Mutating a minibinder against ribosomal protein bS6

Target sequence: MTRLYETAFVLRPDLEEEARDALLERIKGIITDNQGEIVEVDVWGNKKLAYEINKYDTGFYVIMTFKGGTALVKELERNFRILDGVLRSLVINKEG

Starting binder sequence: GEFEEYFEKAKNILKEAFKKARKKYEDEDEEDEDDVTISFANGKKFVMSISDIIKILKENGIDVSFFSKNGKEILRKILIQIFALLPPD

In silico complex, binder last:
């Protein structure tokens, strides 16, 4: 069953632009390779963190809206946990 | 307005509730489409259902009886604002 999801993730602020863009494309690829559709990508940029995450006090925020099934969401969440450049992520079902 | 005041109260309550609860949850086979998942760089994750979040709000004095459809949207906005503010562990 396909539903609308929103994900927010925080990337390392010290990534070079090329590496950051490649990581973002990799995350997008997880969605598209698993029968998903990217609806919107909203780049918030660097923001101050209230607590340090792995000694970083800022992070690069990206918000994405996508459609997909639960299998895609599980694969995305798994990748967020192992991708070195991702400091924190959130996945929420937007559809009621 | 009244919505902004309500939003700020709920945000503060959820921040405190998430700090208390995050250490108790496991990542074992969470398949519910209504779950909220926050993943951390250390490989850990925090999973909580929307209904559990509503219960936490109620326990902290926020009446969730009027949180029907608007409540999910409010919670989503709050979660986006706070997910990176939680301590790493």
């Amino acid at each position: 069953m396909t539903r609308l999801y929103e994900t927010a993730f925080v990337l390392r602020p010290d990534l070079e632009e090329e590496a950051r863009d490649a990581l973002l494309e990799r995350i997008k690829g997880i969605i598209t390779d698993n029968q998903g559709e990217i609806v919107e990508v909203d780049v918030w940029g660097n923001k101050k963190l209230a607590y340090e995450i792995n000694k970083y006090d800022t992070g690069f925020y990206v918000i994405m809206t996508f459609k997909g099934g639960t299998a895609l969401v599980k694969e995305l969440e798994r990748n967020f946990r192992i991708l070195d450049g991702v400091l924190r992520s959130l996945v929420i079902n937007k559809e009621g | 307005g009244e919505f902004e005041e309500y939003f700020e109260k709920a945000k503060n309550i959820l921040k405190e509730a998430f700090k208390k609860a995050r250490k108790k949850y496991e990542d074992e086979d969470e398949e519910d489409e209504d779950d909220v998942t926050i993943s951390f760089a250390n490989g850990k994750k925090f999973v909580m259902s929307i209904s559990d979040i509503i219960k936490i709000l109620k326990e902290n004095g926020i009446d969730v009886s009027f949180f029907s459809k608007n409540g999910k949207e409010i919670l989503r906005k709050i979660l986006i604002q706070i997910f990176a503010l939680l301590p790493p562990d």

The target was bS6, a small ribosomal subunit protein from a Halanaerobiaceae bacterium, or possibly one domain of it. The site covered a face of its β-sheet, the edge strand from Leu87 to Asn93, a neighbouring helix bearing Lys74, Glu77 and Arg81, and a loop bearing Ala50 and Tyr51. The 89-residue binder paired its second strand with that edge and laid its third helix across the sheet.

Nothing was assayed; every structure and every effect on binding came from a model. Each mutant was built on the current lead, initially the starting binder, and compared with it.

1. Due to Leu86Thr, the interaction was predicted to be undermined. Binder Leu86, in the loop after the third helix, had hydrogen-bonded through its backbone to target Arg88. With threonine, the binder could not be placed reliably. A backbone bond needs no particular side chain, so perhaps the β-branched residue changed the loop's preferred shape.

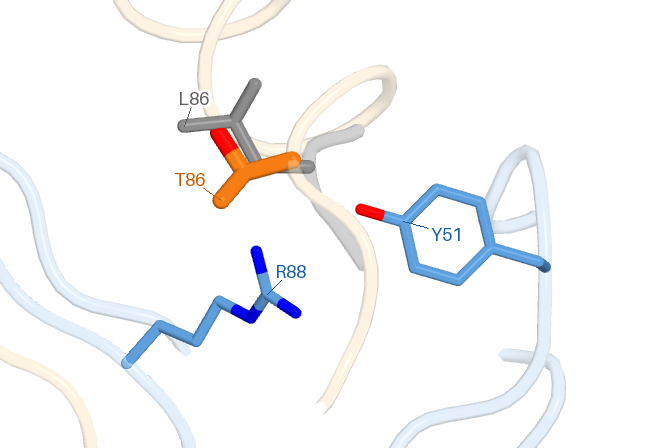
Leu86Thr near target Tyr51 and Arg88, with the old side chain gray, the new one orange and target residues blue. Each close-up shows one of several predicted models, with close polar atoms joined by dashes; the text counts only contacts that most of the models share.

2. The pair Lys19Met and Ile38Asp underperformed the current lead in the prediction. Binder Lys19, in the first helix, had no consistent target partner, whereas Ile38, on the pairing strand, rested against target Arg88 and Leu90. The mutant's placement was uncertain. Burying a carboxylate beside leucine is a plausible cost, though the two mutations were not separated.

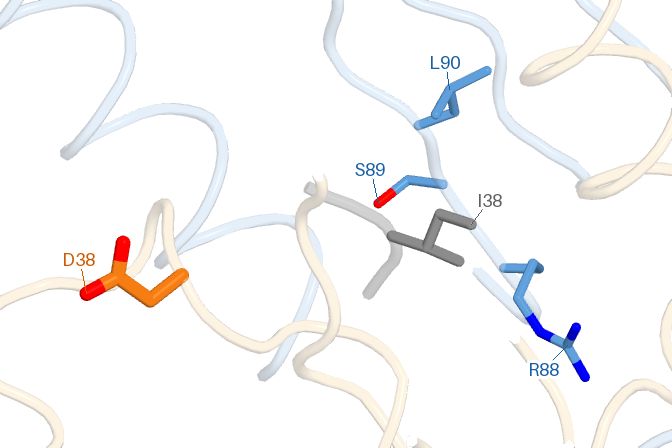
Ile38Asp with target Arg88, Ser89 and Leu90, the mutant overlaid on the earlier design's pose.

3. With Ser39Glu and Leu86Glu, the modelled association seemed to deteriorate. Binder Ser39 had paired its backbone with target Ser89 and leaned on Arg81, while binder Leu86 bonded to target Arg88. No dependable complex emerged. Glutamates near arginines look attractive, but a long charged side chain also needs room and the right direction, and either position may have lacked these.

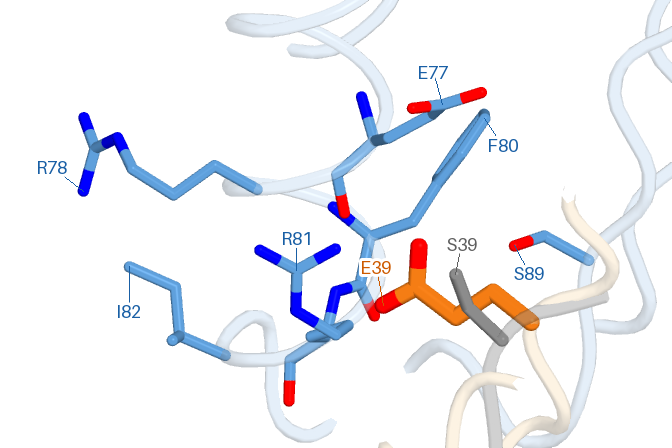
Ser39Glu among target Glu77, Arg81 and Ser89, the mutant overlaid on the earlier design's pose.

4. Ile38Val was computed to undermine the interaction. Binder Ile38 had lain against target Arg88 and Leu90, and the valine mutant had no trustworthy binding position. Valine is also hydrophobic and well suited to strands, but is a carbon shorter, so isoleucine's extra reach probably mattered.

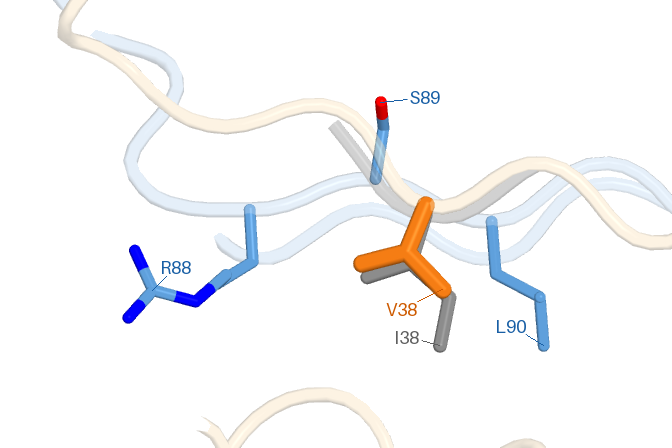
Ile38Val beside target Arg88, Ser89 and Leu90.

5. Phe40His plus Lys45Tyr ranked below the current lead in predicted binding. Binder Phe40, on the pairing strand, had covered target Arg88, and binder Lys45, on the third strand, touched target Arg81 despite their like charges. The model could not settle on an arrangement for the mutant. Histidine offers arginine a smaller, more polar ring, but the tyrosine could equally have been responsible.

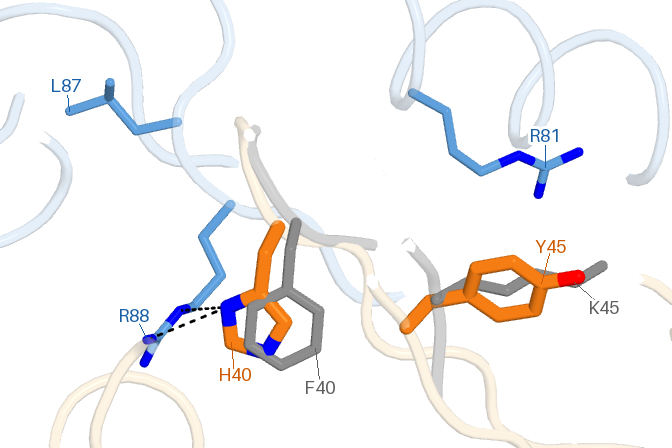
Phe40His and Lys45Tyr with target Arg81, Leu87 and Arg88.

6. With Glu31Tyr and Leu85Glu, the predicted association improved greatly. In the loop before the pairing strand, binder Glu31 had formed a salt bridge with target Lys74. Tyrosine instead spread over Thr70, Val73 and Lys74 on the target's helix. Binder Glu85, in the third helix, kept leucine's contact with target Ala50, while binder Ile38 lost target Leu90. An aromatic ring covering nonpolar surface may be worth more than an exposed ion pair, although neither mutation was tested alone. Both were carried forward.

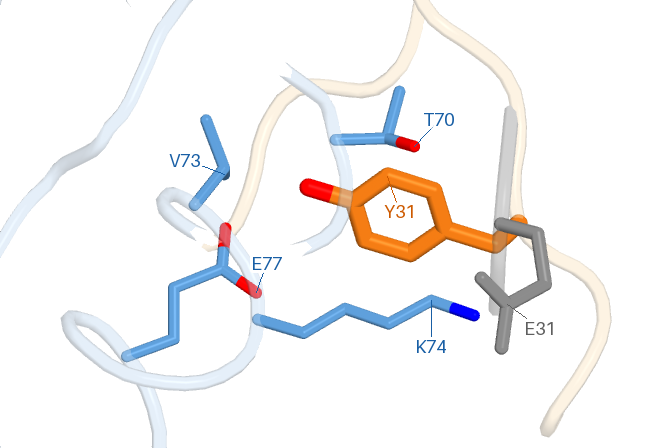
Glu31Tyr against target Thr70, Val73, Lys74 and Glu77.

7. Due to Lys45Glu, the modelled interaction was severely undermined. Binder Lys45 had sat against target Arg81, so reversing its charge might have replaced repulsion with attraction. Instead, the mutant could not be positioned with any certainty. The contacts did not explain this; lysine may have helped through its long aliphatic stem or by supporting the binder's own fold.

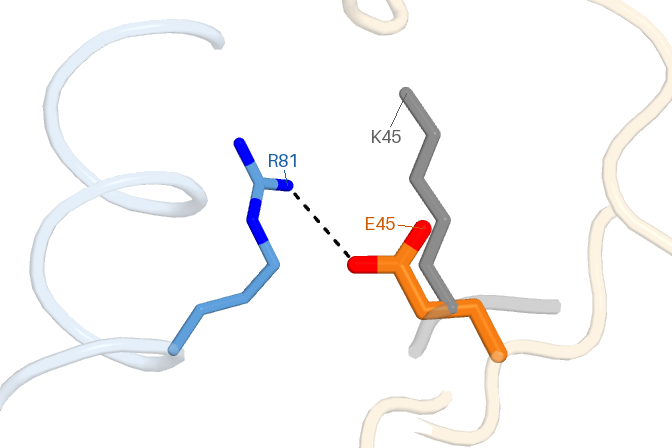
Lys45Glu beside target Arg81.

8. The combination of Glu33Leu and Lys72Leu was predicted to underperform the current lead by a wide margin. The binder's loop residue Glu33 had formed a salt bridge with target Arg3 and a backbone hydrogen bond to Asn93. Binder Lys72, in the third helix, only grazed target Gly96. The mutant gave no reliable complex. Leucine cannot pair with arginine's charge, making position 33 the likelier cause, though this mutant did not isolate it.

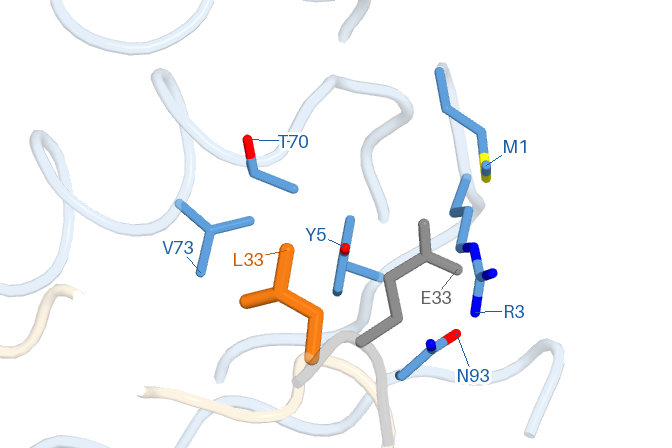
Glu33Leu near target Arg3, Tyr5, Thr70 and Asn93.

9. With Ser39Gly, the computed association improved. Glycine gave up serine's contact with target Arg81, but kept the backbone pairing with target Ser89 and added further hydrogen bonding to that residue. Binder Lys19 also gained a hydrogen bond to target Tyr51. Glycine is usually a poor strand former, but removing the side chain here may have let the strand settle more comfortably beside the target's helix. This became the current lead.

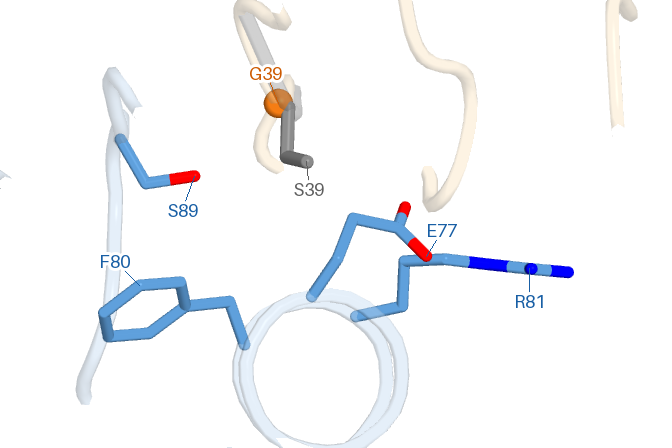
Ser39Gly with target Glu77, Phe80, Arg81 and Ser89.

10. Ala41Pro with Asn42Ser was predicted to weaken the interaction. Binder Ala41, just past the pairing strand, had nestled against target Leu87 and bonded to its backbone. Proline, which has no amide hydrogen to donate, lost that bond and only skimmed the target, a likely reason for the decline. Neither residue at binder position 42 made a lasting contact. Binder Lys19 and Pro88 also lost target Tyr51, and binder Ile80 lost target Glu6.

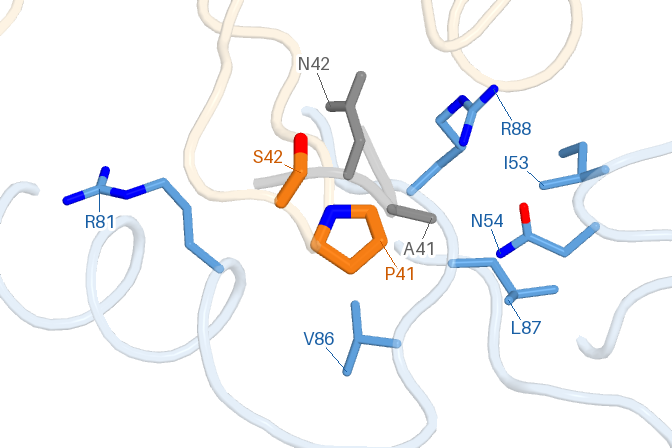
Ala41Pro and Asn42Ser near target Ile53, Arg81, Val86, Leu87 and Arg88.

11. Lys44Ile and Phe83Met together outperformed the current lead in the model. Binder position 44, on the third strand, stayed clear of the target. In the third helix, Met83 kept phenylalanine's contacts with target Ala8, Val10, Tyr61 and Arg88 through Leu90, including the backbone bond to Arg88, but dropped Phe9. Binder Tyr25 gained target Arg78 and Arg81, and binder Asp27 bonded to target Lys74. Meanwhile the Lys19 bond, Gly39's added bond and Tyr31's contact with target Lys74 disappeared. Flexible methionine may have fitted the patch better, or isoleucine may have steadied the binder's sheet. Both were kept.

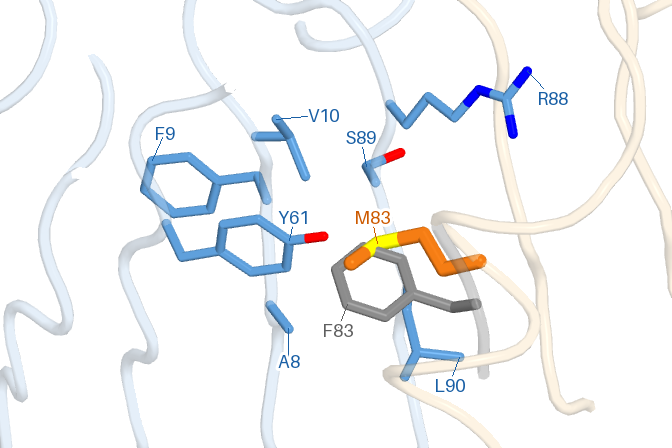
Phe83Met among target Ala8, Phe9, Val10, Tyr61, Arg88 and Leu90.

12. With Ile50Gln and Pro88Ala, the predicted association improved. Binder Ile50, in the second helix, had only brushed target Ile92. Glutamine lay against it and hydrogen-bonded to the backbone of target Asn93. Binder position 88 remained in marginal contact with target Arg88. Glutamine's combination of a nonpolar stem and a polar tip plausibly suited this end of the edge strand, though its effect was not isolated. The pair joined the current lead.

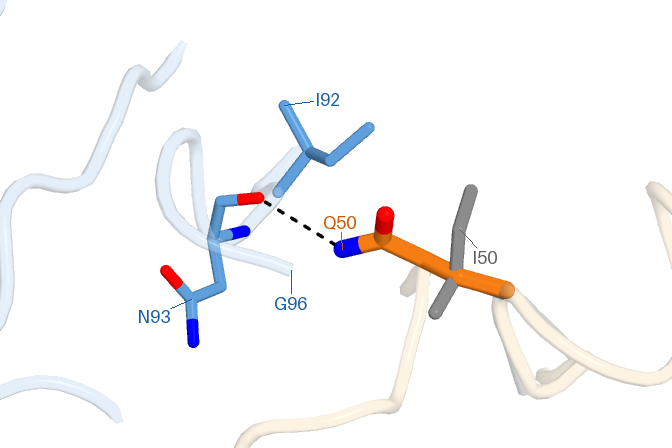
Ile50Gln beside target Ile92, Asn93 and Gly96.

13. Glu5Lys and Glu26Asp left the predicted interaction essentially undisturbed. Neither binder position, one in the first helix and one in the following loop, engaged the target consistently before or after, which probably explains the tolerance. Binder Glu85 lost target Ala50 without evident cost. The current lead stayed as it was.

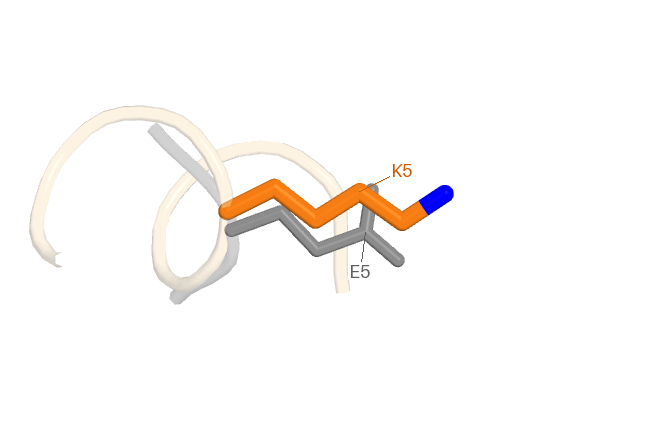
Glu5Lys, with no target residue close enough to draw.

14. Leu86Tyr fell far short of the current lead in predicted binding. The backbone bond to target Arg88 survived, and binder Ala84 gained target Tyr61. However, binder Ile38 lost target Leu90, binder Ala41 lost its nonpolar contact with target Leu87, and binder Arg76 moved away from target Lys94. Since threonine had also fared poorly here, leucine's particular shape may have helped seat the helix end and pairing strand together.

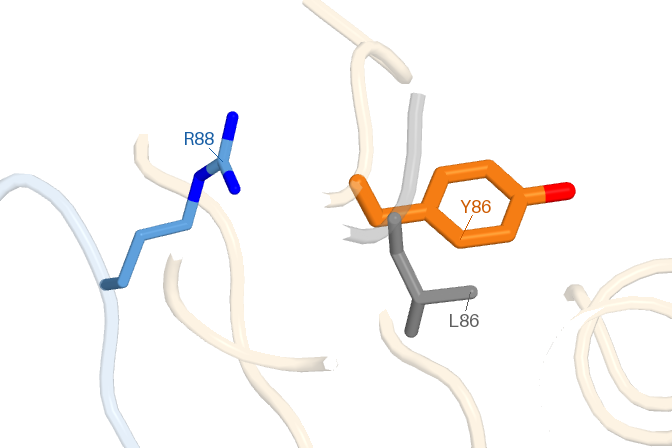
Leu86Tyr beside target Arg88.

15. With Glu33Met, the modelled association deteriorated. Methionine still lay against target Arg3 and kept the backbone hydrogen bond to target Asn93, but the salt bridge was gone. With the other contacts preserved, this suggested that the negative charge itself was useful, consistent with the earlier leucine mutant.

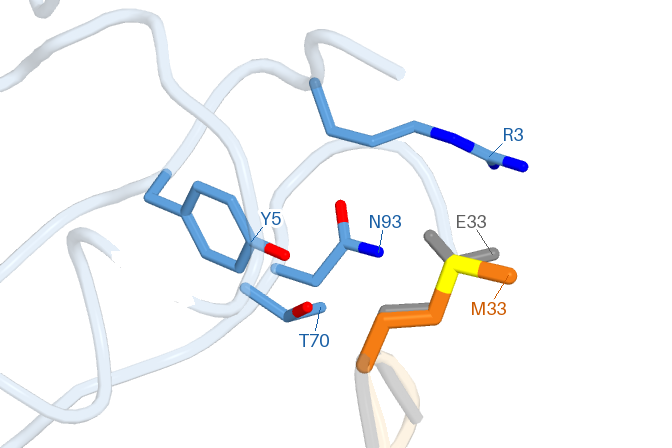
Glu33Met near target Arg3, Tyr5, Thr70 and Asn93.

16. Due to Val36Tyr and Gly39Thr, the interaction was computed to weaken. On the pairing strand, Tyr36 kept valine's contact with target Ile92, and Thr39 touched target Arg81 while still pairing with Ser89. Binder Arg76 gained target Ile92, but binder Gln50 lost both Ile92 and its bond to Asn93, and binder Glu33 sat less closely against target Arg3. Added bulk at either position may have displaced these neighbours.

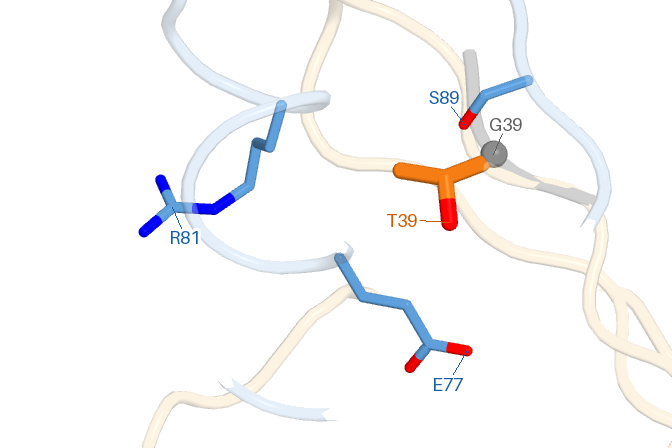
Gly39Thr with target Glu77, Arg81 and Ser89.

17. Thr37Ile plus Arg76Gln roughly matched the current lead in the prediction. On the pairing strand, Ile37 kept the backbone bond to target Val91 but lost threonine's hydrogen bond and contact with Glu77. In the third helix, Gln76 gave up arginine's salt bridge with target Glu6, removed a like charge near Lys94, and rested on Ile92 and Lys94. Binder Glu30 gained a salt bridge to target Lys74, and binder Tyr31 bonded to target Glu77. Binder Tyr31, Lys72 and Met83 lost target Val73, Gly96 and Tyr61, respectively. Gains and losses may have cancelled, and neither mutation was kept.

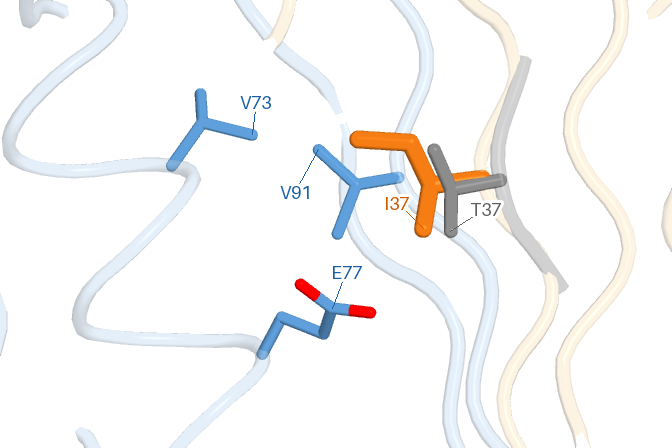
Thr37Ile near target Val73, Glu77 and Val91.

18. With Glu33Arg, the predicted association deteriorated sharply. Where glutamate had engaged target Arg3 and Asn93, arginine made no stable contact. The rest of the loop suffered too: binder Tyr25 lost target Arg78, Asp27 lost its salt bridge to target Arg81, and Asp29 lost its bond to target Lys74. Repulsion from Arg3 plausibly dislodged the loop, fitting a preference for negative charge at position 33.

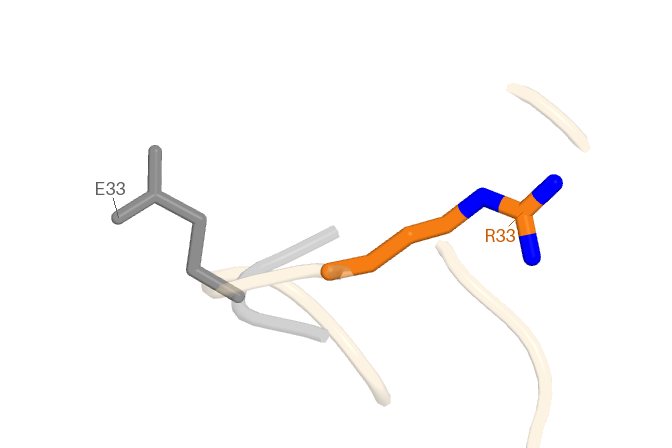
Glu33Arg, with the old binder overlaid on the new pose and no target residue close enough to draw.

The best design overall was mutant 12, carrying Glu31Tyr, Ser39Gly, Lys44Ile, Ile50Gln, Phe83Met, Leu85Glu and Pro88Ala. It was predicted to bind far better than the starting binder, and its interface was modelled with confidence.

Final binder sequence: GEFEEYFEKAKNILKEAFKKARKKYEDEDEYDEDDVTIGFANGIKFVMSQSDIIKILKENGIDVSFFSKNGKEILRKILIQIMAELPAD

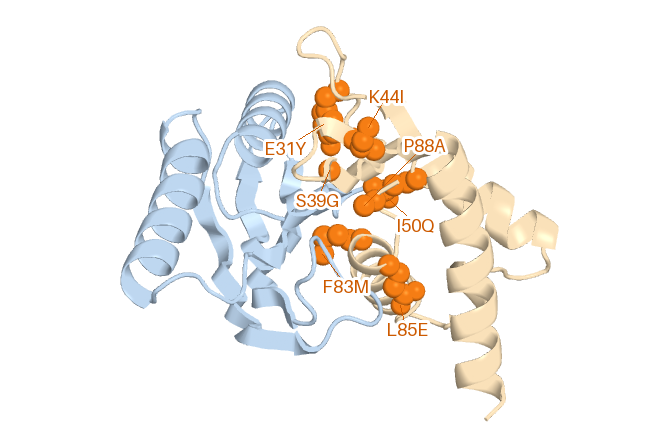
The final complex, with the target pale blue, the binder pale orange and side chains that differ from the start as orange spheres.

For this target, the predictions favored a strand paired along its exposed edge, with binder positions 37, 39 and 41 bonding to the backbones of target Val91, Ser89 and Leu87. Glycine did best at 39, and isoleucine at 38, beside target Leu90. Single mutations also supported glutamate at binder position 33, facing target Arg3, along with leucine at 86 and lysine at 45.

Other preferences came from paired mutations and were less certain: an aromatic ring at binder position 31 over target Thr70 and Val73, phenylalanine at 40 against Arg88, glutamine at 50 reaching Asn93, and methionine at 83 on the hydrophobic patch around Ala8, Val10 and Tyr61.

The predictions argued against neutral or positive side chains at binder position 33, shortening 38, replacing Leu86, and probably proline at 41 or bulk at 39. They also cautioned against adding an acid simply because a target arginine was nearby.